The target is a secreted protein from Sphingomonadales.

Target sequence: MSRAMNLALPEAEVKQICLSQGVSISAIEPLHSGGTRLICTTPAGAEEMRLRLRSHIIDGAVTRHRFYRPPGAQGGY

Starting antibody Fv, with heavy and light chains each numbered sequentially: VH: QVQLQESGPGLVKPSETLSLTCTVSGFSVSSYFLHWVRQAPGKGLEWLGVIFANGETHYNTPFTSRLTISVDTSKNQFSLKLSSVTAADTAVYYCARGISAVPDHWGQGTLVTVSS VL: EIVLTQSPDFQSVTPKEKVTITCRASQSVFIFLHWYQQKPDQSPKLLIKHISTSMSGIPSRFSGSGSGTDFTLTINSLEAEDAATYYCQQTDGNPITFGQGTKLEIK

Folding the sequences together gives this model.
């Protein structure tokens, strides 16, 4: 997917970099295998982040955490 | 608490394979980025490579043909093999982990001497 | 490959003095510049990551600054225990590289 990437960076750092570069995040989650999965709102934002973070891209398969939604969650958070 | 410990032969003959194991505690090798770094006596730090949990590796350019880093998740260990060693490979070898490409916890290091 | 050049290679310093160590990258490394301290016969210790973010437990006398290709580690009031070799490291480009090191000794 052109909007998604897996990164060898912690989630908090990925968020900070996206904020500082003005790139909107569609979805972000930590990976069980280490690092972060990032989905940018736009393909252009994803392309910018791939270039900026090129040395941190995880090319191979990753293990995602089992998705869990806490009791009482509201809306599309 | 996080600990890493290098182990393996301290003396290796030229042209043979240097083999080291890093045994870790306080974390799972499957959730961190695992590095090998070396330091020749009296010299600076030289990054050798990193392995991800999925087996993806990134090696420093001079070592791409001789270096293998692997992980054994069942033993919570990762290892280094460096083939065709010469005296230039004599160094203290460190294993390290990071939540990124930045090694943040290091083993104590083990000296490997390449000598006939 | 991104080359990191530190300056000076060696410095003899009096306690309480301010010490400045520089690191110059052969190309921009964005924010991915880090500093390590290595005391004699010990493994390296990460002091500062991403130019200026101090790791937990690092004394406040250590600070980092810079941008682009020029970076600085500052020790505002040197303590005797700060005698060590200091390395910069970049993680922007593959391979990851270290500077050649700056050795500080106490006069």
């Amino acid at each position: 997917m052109s909007r998604a990437m897996n990164l060898a960076l912690p989630e908090a750092e990925v968020k900070q970099i996206c904020l500082s570069q003005g790139v909107s995040i569609s979805a972000i989650e930590p990976l069980h295998s280490g690092g972060t999965r990032l989905i940018c709102t736009t393909p252009a934002g994803a392309e910018e982040m791939r270039l900026r973070l090129r040395s941190h891209i995880i090319d191979g398969a990753v293990t995602r955490h089992r998705f869990y939604r806490p009791p009482g969650a509201q809306g599309g958070y | 608490q996080v600990q890493l410990q290098e182990s393996g032969p301290g003396l290796v003959k030229p042209s043979e394979t240097l083999s080291l194991t890093c045994t870790v505690s306080g974390f799972s090798v499957s959730s961190y980025f695992l590095h090998w770094v070396r330091q020749a006596p009296g010299k600076g730090l030289e990054w050798l490579g990193v392995i991800f949990a999925n087996g993806e590796t990134h090696y420093n350019t001079p070592f791409t043909s001789r270096l293998t880093i692997s992980v054994d998740t069942s033993k919570n260990q990762f290892s280094l093999k460096l083939s065709s060693v010469t005296a230039a490979d004599t160094a203290v070898y460190y294993c390290a982990r990071g939540i990124s490409a930045v090694p943040d916890h290091w083993g104590q290091g083990t000296l490997v001497t390449v000598s006939s | 490959e991104i080359v990191l050049t530190q300056s000076p290679d060696f410095q003899s310093v009096t306690p309480k003095e301010k010490v400045t160590i520089t690191c110059r990258a052969s190309q921009s490394v964005f924010i991915f510049l880090h500093w390590y301290q290595q005391k004699p016969d010990q493994s390296p210790k990460l002091l500062i990551k991403h130019i200026s973010t101090s790791m937990s437990g690092i004394p406040s006398r250590f600070s980092g600054s810079g941008s682009g290709t020029d970076f600085t580690l500052t020790i505002n009031s040197l303590e005797a225990e700060d005698a060590a070799t200091y390395y910069c490291q970049q993680t922007d480009g593959n391979p990851i590289t270290f500077g050649q090191g700056t050795k500080l000794e106490i006069k």

All structures and binding effects here were computed and would need experimental confirmation.

## Trial 1: Two phenylalanines

According to the prediction, the heavy F52L/light F32V variant bound far worse than the starting design. Heavy F52 had rested against target I58, and light F32 against target I17, L53 and H56. The variant could not be placed reliably, but smaller side chains probably left these largely hydrophobic surfaces poorly covered.

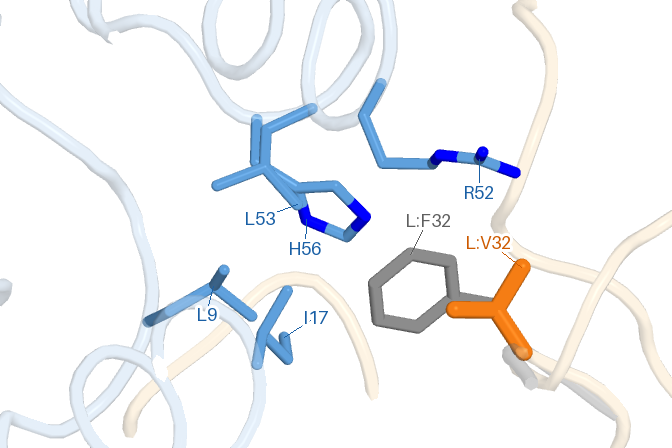
Light F32V overlaid on the earlier pose, with the old side chain gray, the new one orange, and target L9, I17, R52, L53 and H56 blue. Dashes in these pictures mark polar contacts in a single prediction; the text follows the consensus of the predictions, so the two can differ.

## Trial 2: Heavy 30 and 56

Heavy S30T/E56N was computed to be strongly unfavorable relative to the start. Heavy S30 had only grazed the target, whereas heavy E56 had hydrogen-bonded to the backbone of target D59 and G60. The shorter asparagine may have fallen short of that backbone, though the new geometry was too uncertain to tell.

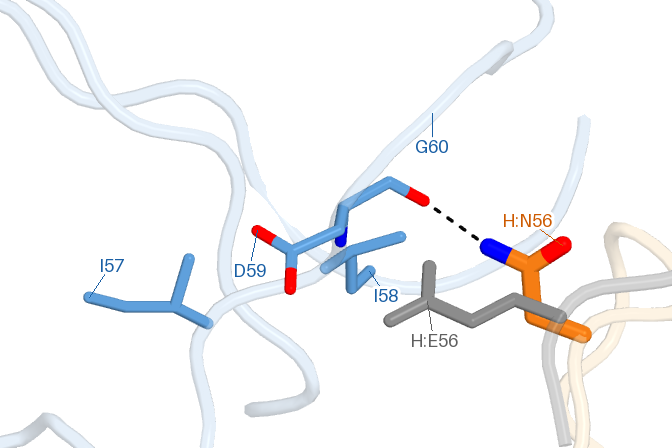
Heavy E56N beside target I57, I58, D59 and G60.

## Trial 3: Heavy 33 and light 93

When heavy F33R/light G93Y was introduced, the modelled complex was far weaker than the starting one and had no dependable pose. Heavy F33 had covered target A8, G34, G35 and I58, a nonpolar patch ill suited to a charge. Tyrosine may also have crowded target S55, which light G93 had just brushed.

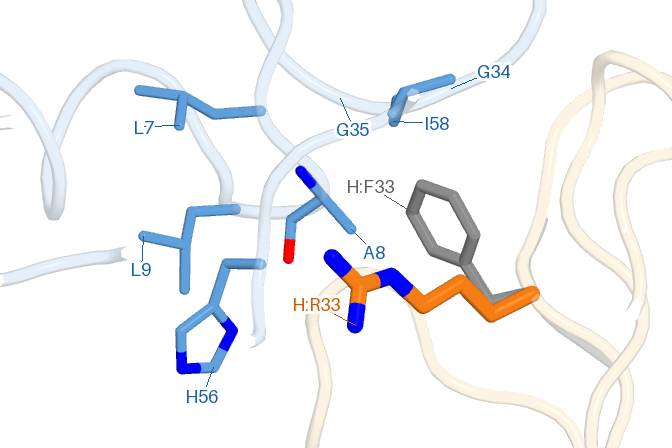
Heavy F33R overlaid on the earlier pose, near target A8, G34, G35 and I58.

## Trial 4: Heavy 100 and light 32

Once heavy S100L/light F32H was made, the binder was expected to grip far more loosely than the start. Its placement was unresolved. Leucine may have been too bulky where heavy S100 met target L9, or histidine too polar to replace phenylalanine against target I17 and L53.

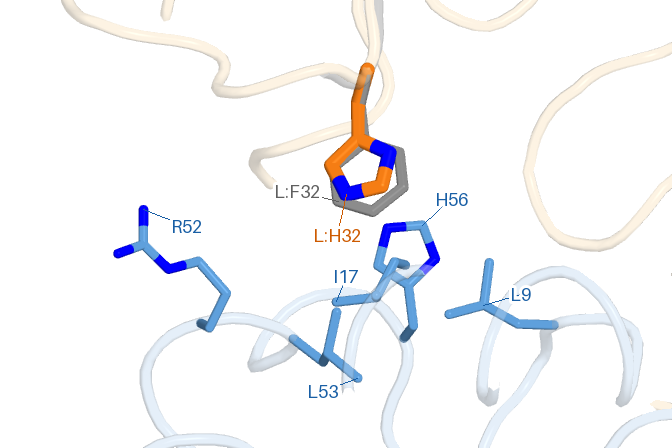
Light F32H superimposed on the earlier pose, with target I17, L53 and H56.

## Trial 5: Heavy 33 and 52

Heavy F33L/F52L made predicted binding far inferior to that of the start. Both rings had leaned on target I58. No trustworthy pose emerged, but since leucine is also hydrophobic, the loss suggested that this patch needed the breadth of an aromatic ring at one or both positions.

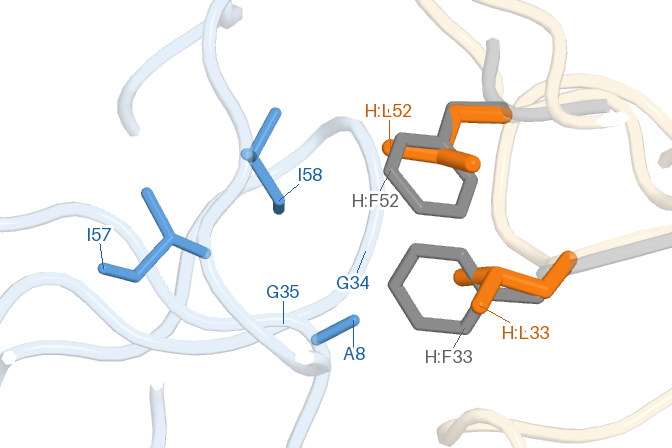
Heavy F33L/F52L around target A8, G34, G35 and I58.

## Trial 6: Heavy 31 and 53

For heavy S31G/A53D, the computed verdict was a loss against the start. Heavy S31 had hydrogen-bonded to the backbone of target H32, and heavy A53 had sat against target S33. Removing the hydroxyl or pressing a carboxylate against this loop could each have hurt, though the new contacts remained uncertain.

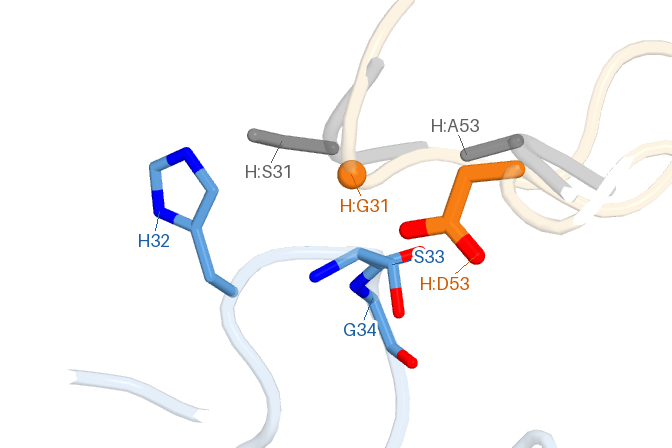
Heavy S31G/A53D overlaid on the earlier pose, beside target H32, S33 and G34.

## Trial 7: Heavy 100 and light 49

The heavy S100V/light K49N variant was predicted to bind far worse than the start. Heavy S100 had touched target L9, while light K49, a framework residue, had formed a salt bridge with target E13. Losing that charge pair was a plausible cause, but without a reliable structure, crowding by the branched valine was also possible.

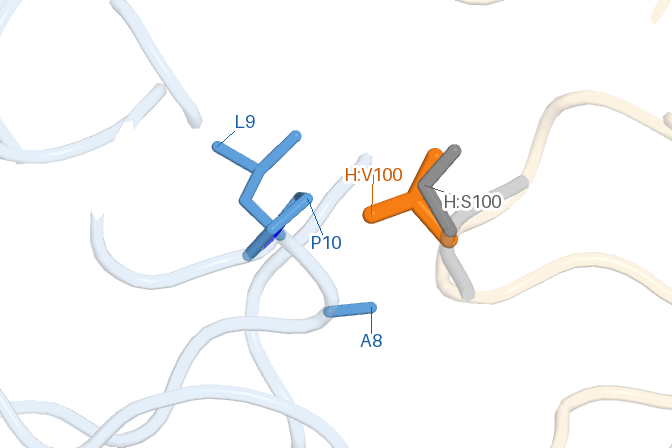
Heavy S100V next to target A8, L9 and P10.

## Trial 8: Heavy 33 and light 91

Heavy F33Y/light T91Q was modelled as highly unfavorable compared with the start, and its orientation was unclear. Tyrosine added a hydroxyl to the ring that had covered target A8 and I58, perhaps with nowhere to put it. Glutamine may have displaced the light 91 backbone, which had hydrogen-bonded to target H56.

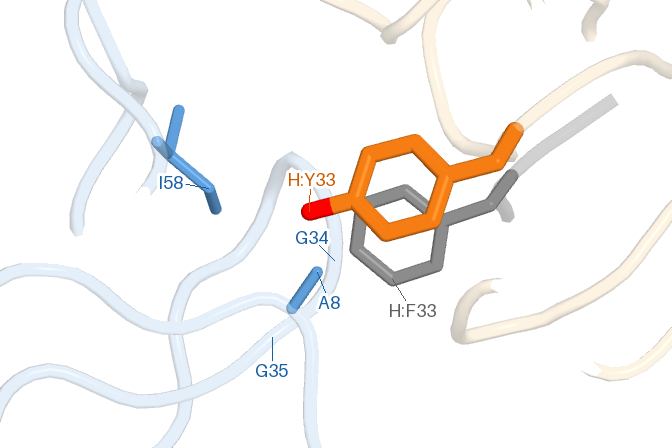
Heavy F33Y with target A8, G34, G35 and I58.

## Trial 9: Heavy 99 and light 93

With heavy I99D/light G93S, the predicted complex was far tighter than the starting one, and both swaps were carried forward. Light S93 gained a hydrogen bond to target R54, where glycine had merely skimmed target S55. Heavy D99 kept isoleucine's contact with target P10 but brought a like charge near target E13. The new bond was the readier explanation, although neither swap was tested alone.

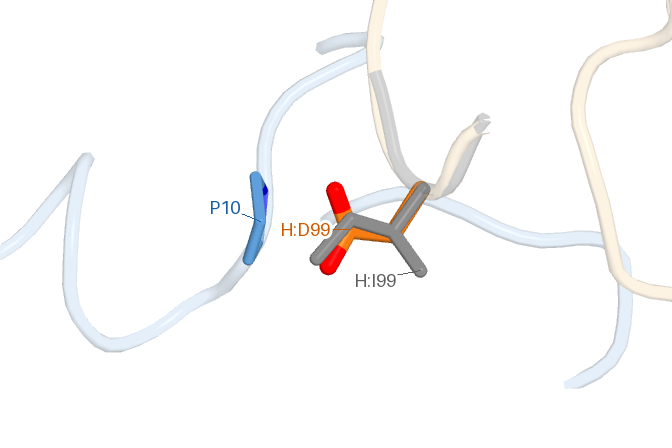
Heavy I99D beside target P10.

## Trial 10: Heavy 100 and light 49 again

After heavy S100E/light K49N, the expected grip was far looser than that of the best design so far. Glutamate kept the contact with target L9 and reached P10, but light N49 scarcely met target E13, and the salt bridge was gone. Both variants carrying light K49N fared badly, which implicated that bridge, though both also replaced heavy S100.

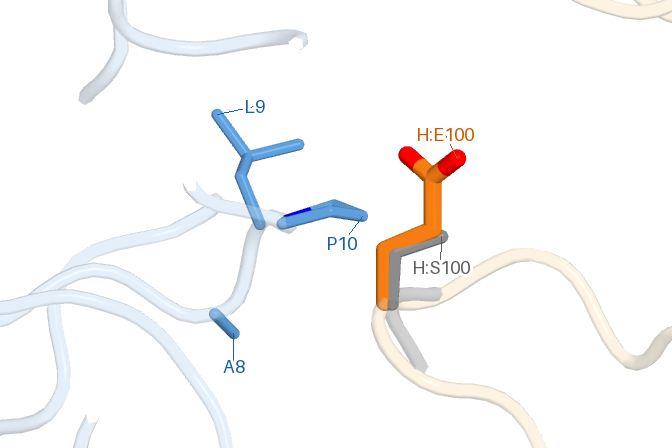
Heavy S100E alongside target A8, L9 and P10.

## Trial 11: Heavy 53 and 58

In predicted binding, heavy A53G/H58R was superior to the best design so far, and both swaps were kept. Heavy H58 had made no lasting contact, whereas the longer arginine reached the backbone of target I57 and formed a salt bridge with target D59. That probably outweighed the reduced contact of heavy G53 with target S33 and of heavy N54 with target G60.

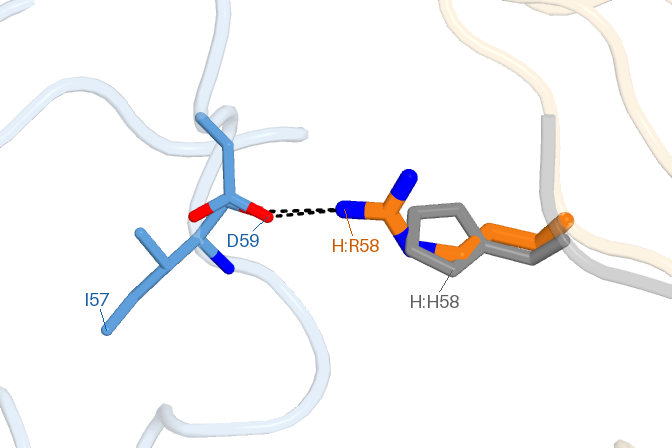
Heavy H58R with target I57 and D59.

## Trial 12: Light 32 and 92

Light F32V/D92I came out as a large computed loss against the best design so far, with no credible pose. The swaps removed the ring lying against target I17, L53 and H56 and the carboxylate paired with target R54. As in trial 1, valine was probably too small for this helical surface.

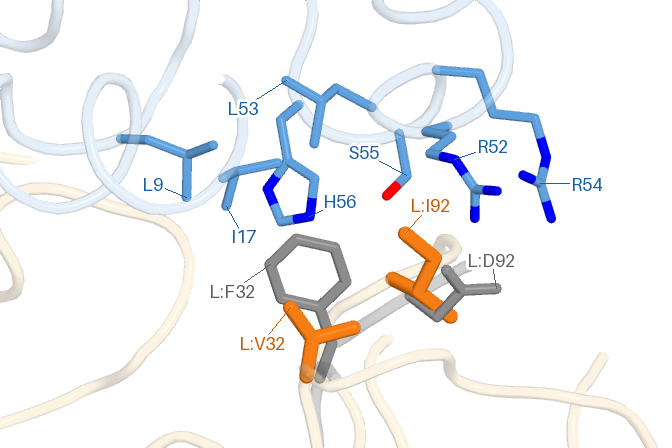
Light F32V/D92I overlaid on the earlier pose, near target I17, L53, R54 and H56.

## Trial 13: Heavy 33 and 54

The prediction had heavy F33W/N54L binding far worse than the best design so far. Tryptophan may have overfilled the patch at target G34 and G35, and leucine's side chain could not replace heavy N54's hydrogen bond to the target A61 backbone. The structure was too uncertain to separate these explanations.

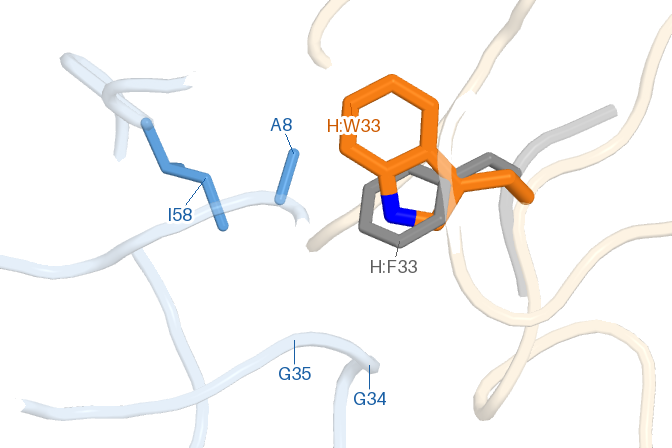
Heavy F33W near target A8, G34, G35 and I58.

## Trial 14: Light 91 and 92

Light T91D/D92Y had essentially no effect on modelled binding, so the best design so far stood. Light D91 kept its backbone bonds and added a side-chain hydrogen bond to target H56. Light Y92 traded the salt bridge with target R54 for packing and a hydrogen bond, while light S93 lost its bond to that arginine. The gains and losses apparently cancelled.

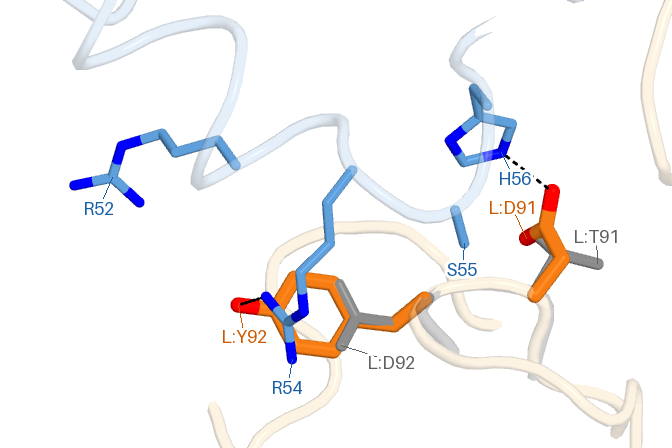
Light T91D/D92Y beside target R54, S55 and H56.

## Trial 15: Heavy 30 and 101

Introducing heavy S30H/A101L gave a tighter predicted complex than the best design so far, and both swaps were retained. The small residues had hardly reached the target, but heavy H30 now lay against target H32 and S33, and heavy L101 against target A8 and H56.

Elsewhere, heavy R58 exchanged its salt bridge for a bond to the target S55 backbone, heavy E56 left target I58, and light S93 lost its bond to target R54. Filling spare space seemed to outweigh those losses.

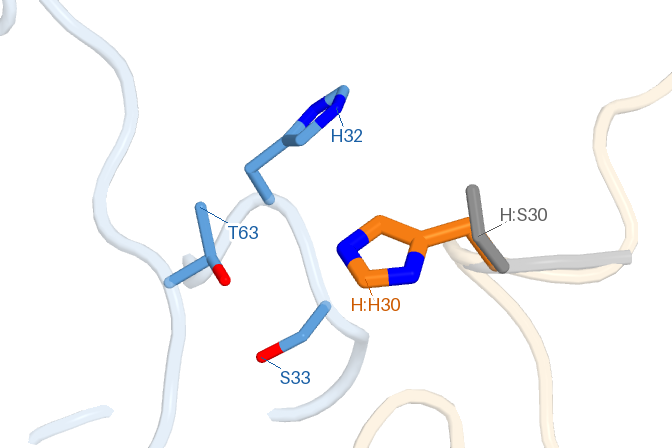
Heavy S30H with target H32, S33 and T63.

## Trial 16: Heavy 99 and light 92

With heavy D99W/light D92I in place, the binder was expected to hold more loosely than the best design so far. Tryptophan still touched target P10 and removed the like charge near target E13. Isoleucine lay against target R54 without the salt bridge, and light T91 lost its backbone bond to target H56. Given tyrosine's earlier showing, target R54 may have preferred a polar partner, though tryptophan could also have been responsible.

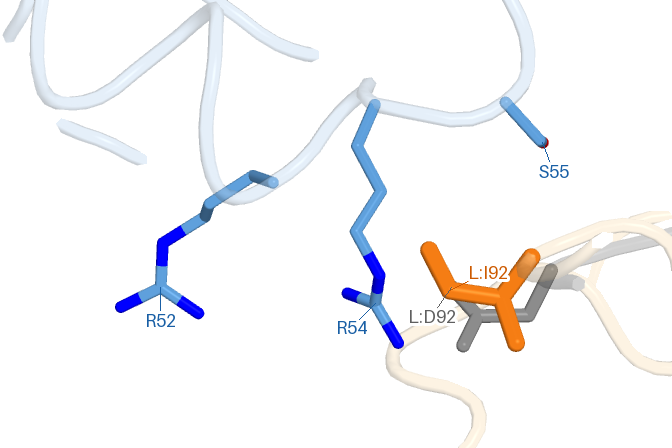
Light D92I near target R52, R54 and S55.

## Trial 17: Heavy 30 and light 91

Heavy H30S/light T91D left predicted binding on par with the best design so far and was not adopted. Serine gave up most of the contact with target H32 and S33, and light D91 bonded to target H56 through its side chain instead of its backbone. This hinted that heavy L101 had mattered more in trial 15, unless the aspartate masked a loss.

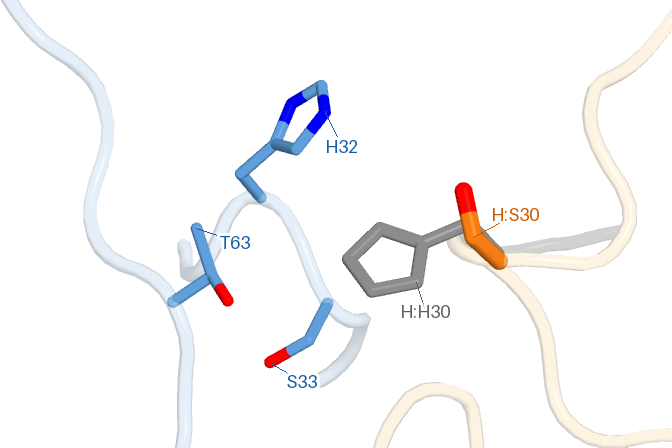
Heavy H30S beside target H32, S33 and T63.

## What the target wants

The best design overall came from trial 15. It carried heavy S30H/A53G/H58R/I99D/A101L and light G93S, and was predicted to bind far better than the start.

Final sequence: VH: QVQLQESGPGLVKPSETLSLTCTVSGFSVHSYFLHWVRQAPGKGLEWLGVIFGNGETRYNTPFTSRLTISVDTSKNQFSLKLSSVTAADTAVYYCARGDSLVPDHWGQGTLVTVSS VL: EIVLTQSPDFQSVTPKEKVTITCRASQSVFIFLHWYQQKPDQSPKLLIKHISTSMSGIPSRFSGSGSGTDFTLTINSLEAEDAATYYCQQTDSNPITFGQGTKLEIK

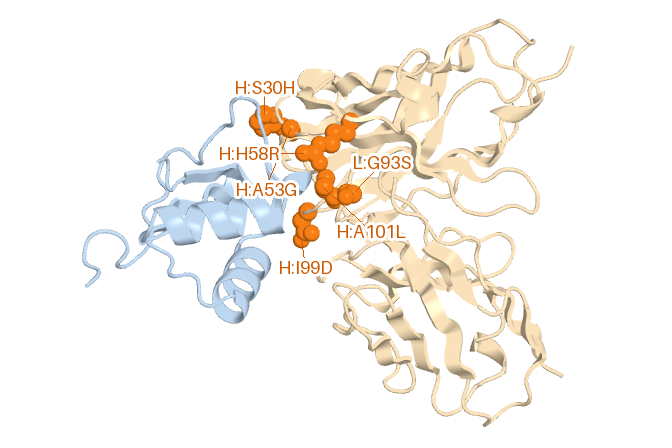
The final complex, with the target pale blue, the binder pale orange, and side chains that differ from the start as orange spheres.

Because swaps came in pairs, preferences at single positions remain inferences. The predictions favored phenylalanines at heavy 33 and 52 around target I58, and at light 32 against target I17, L53 and H56. Around these, they favored light K49 opposite target E13, an acidic or hydrogen-bonding side chain at light 92 for target R54, and heavy S31, N54, E56 and R58 as polar partners for the target backbone. They also favored a small serine at heavy 100, a space-filling leucine at heavy 101, and heavy D99 together with light S93. Heavy 30 appeared more permissive.

The predictions argued against shrinking, enlarging or adding polarity to heavy F33, trimming the other central rings, and removing salt bridges or hydrogen bonds without supplying a compensating contact.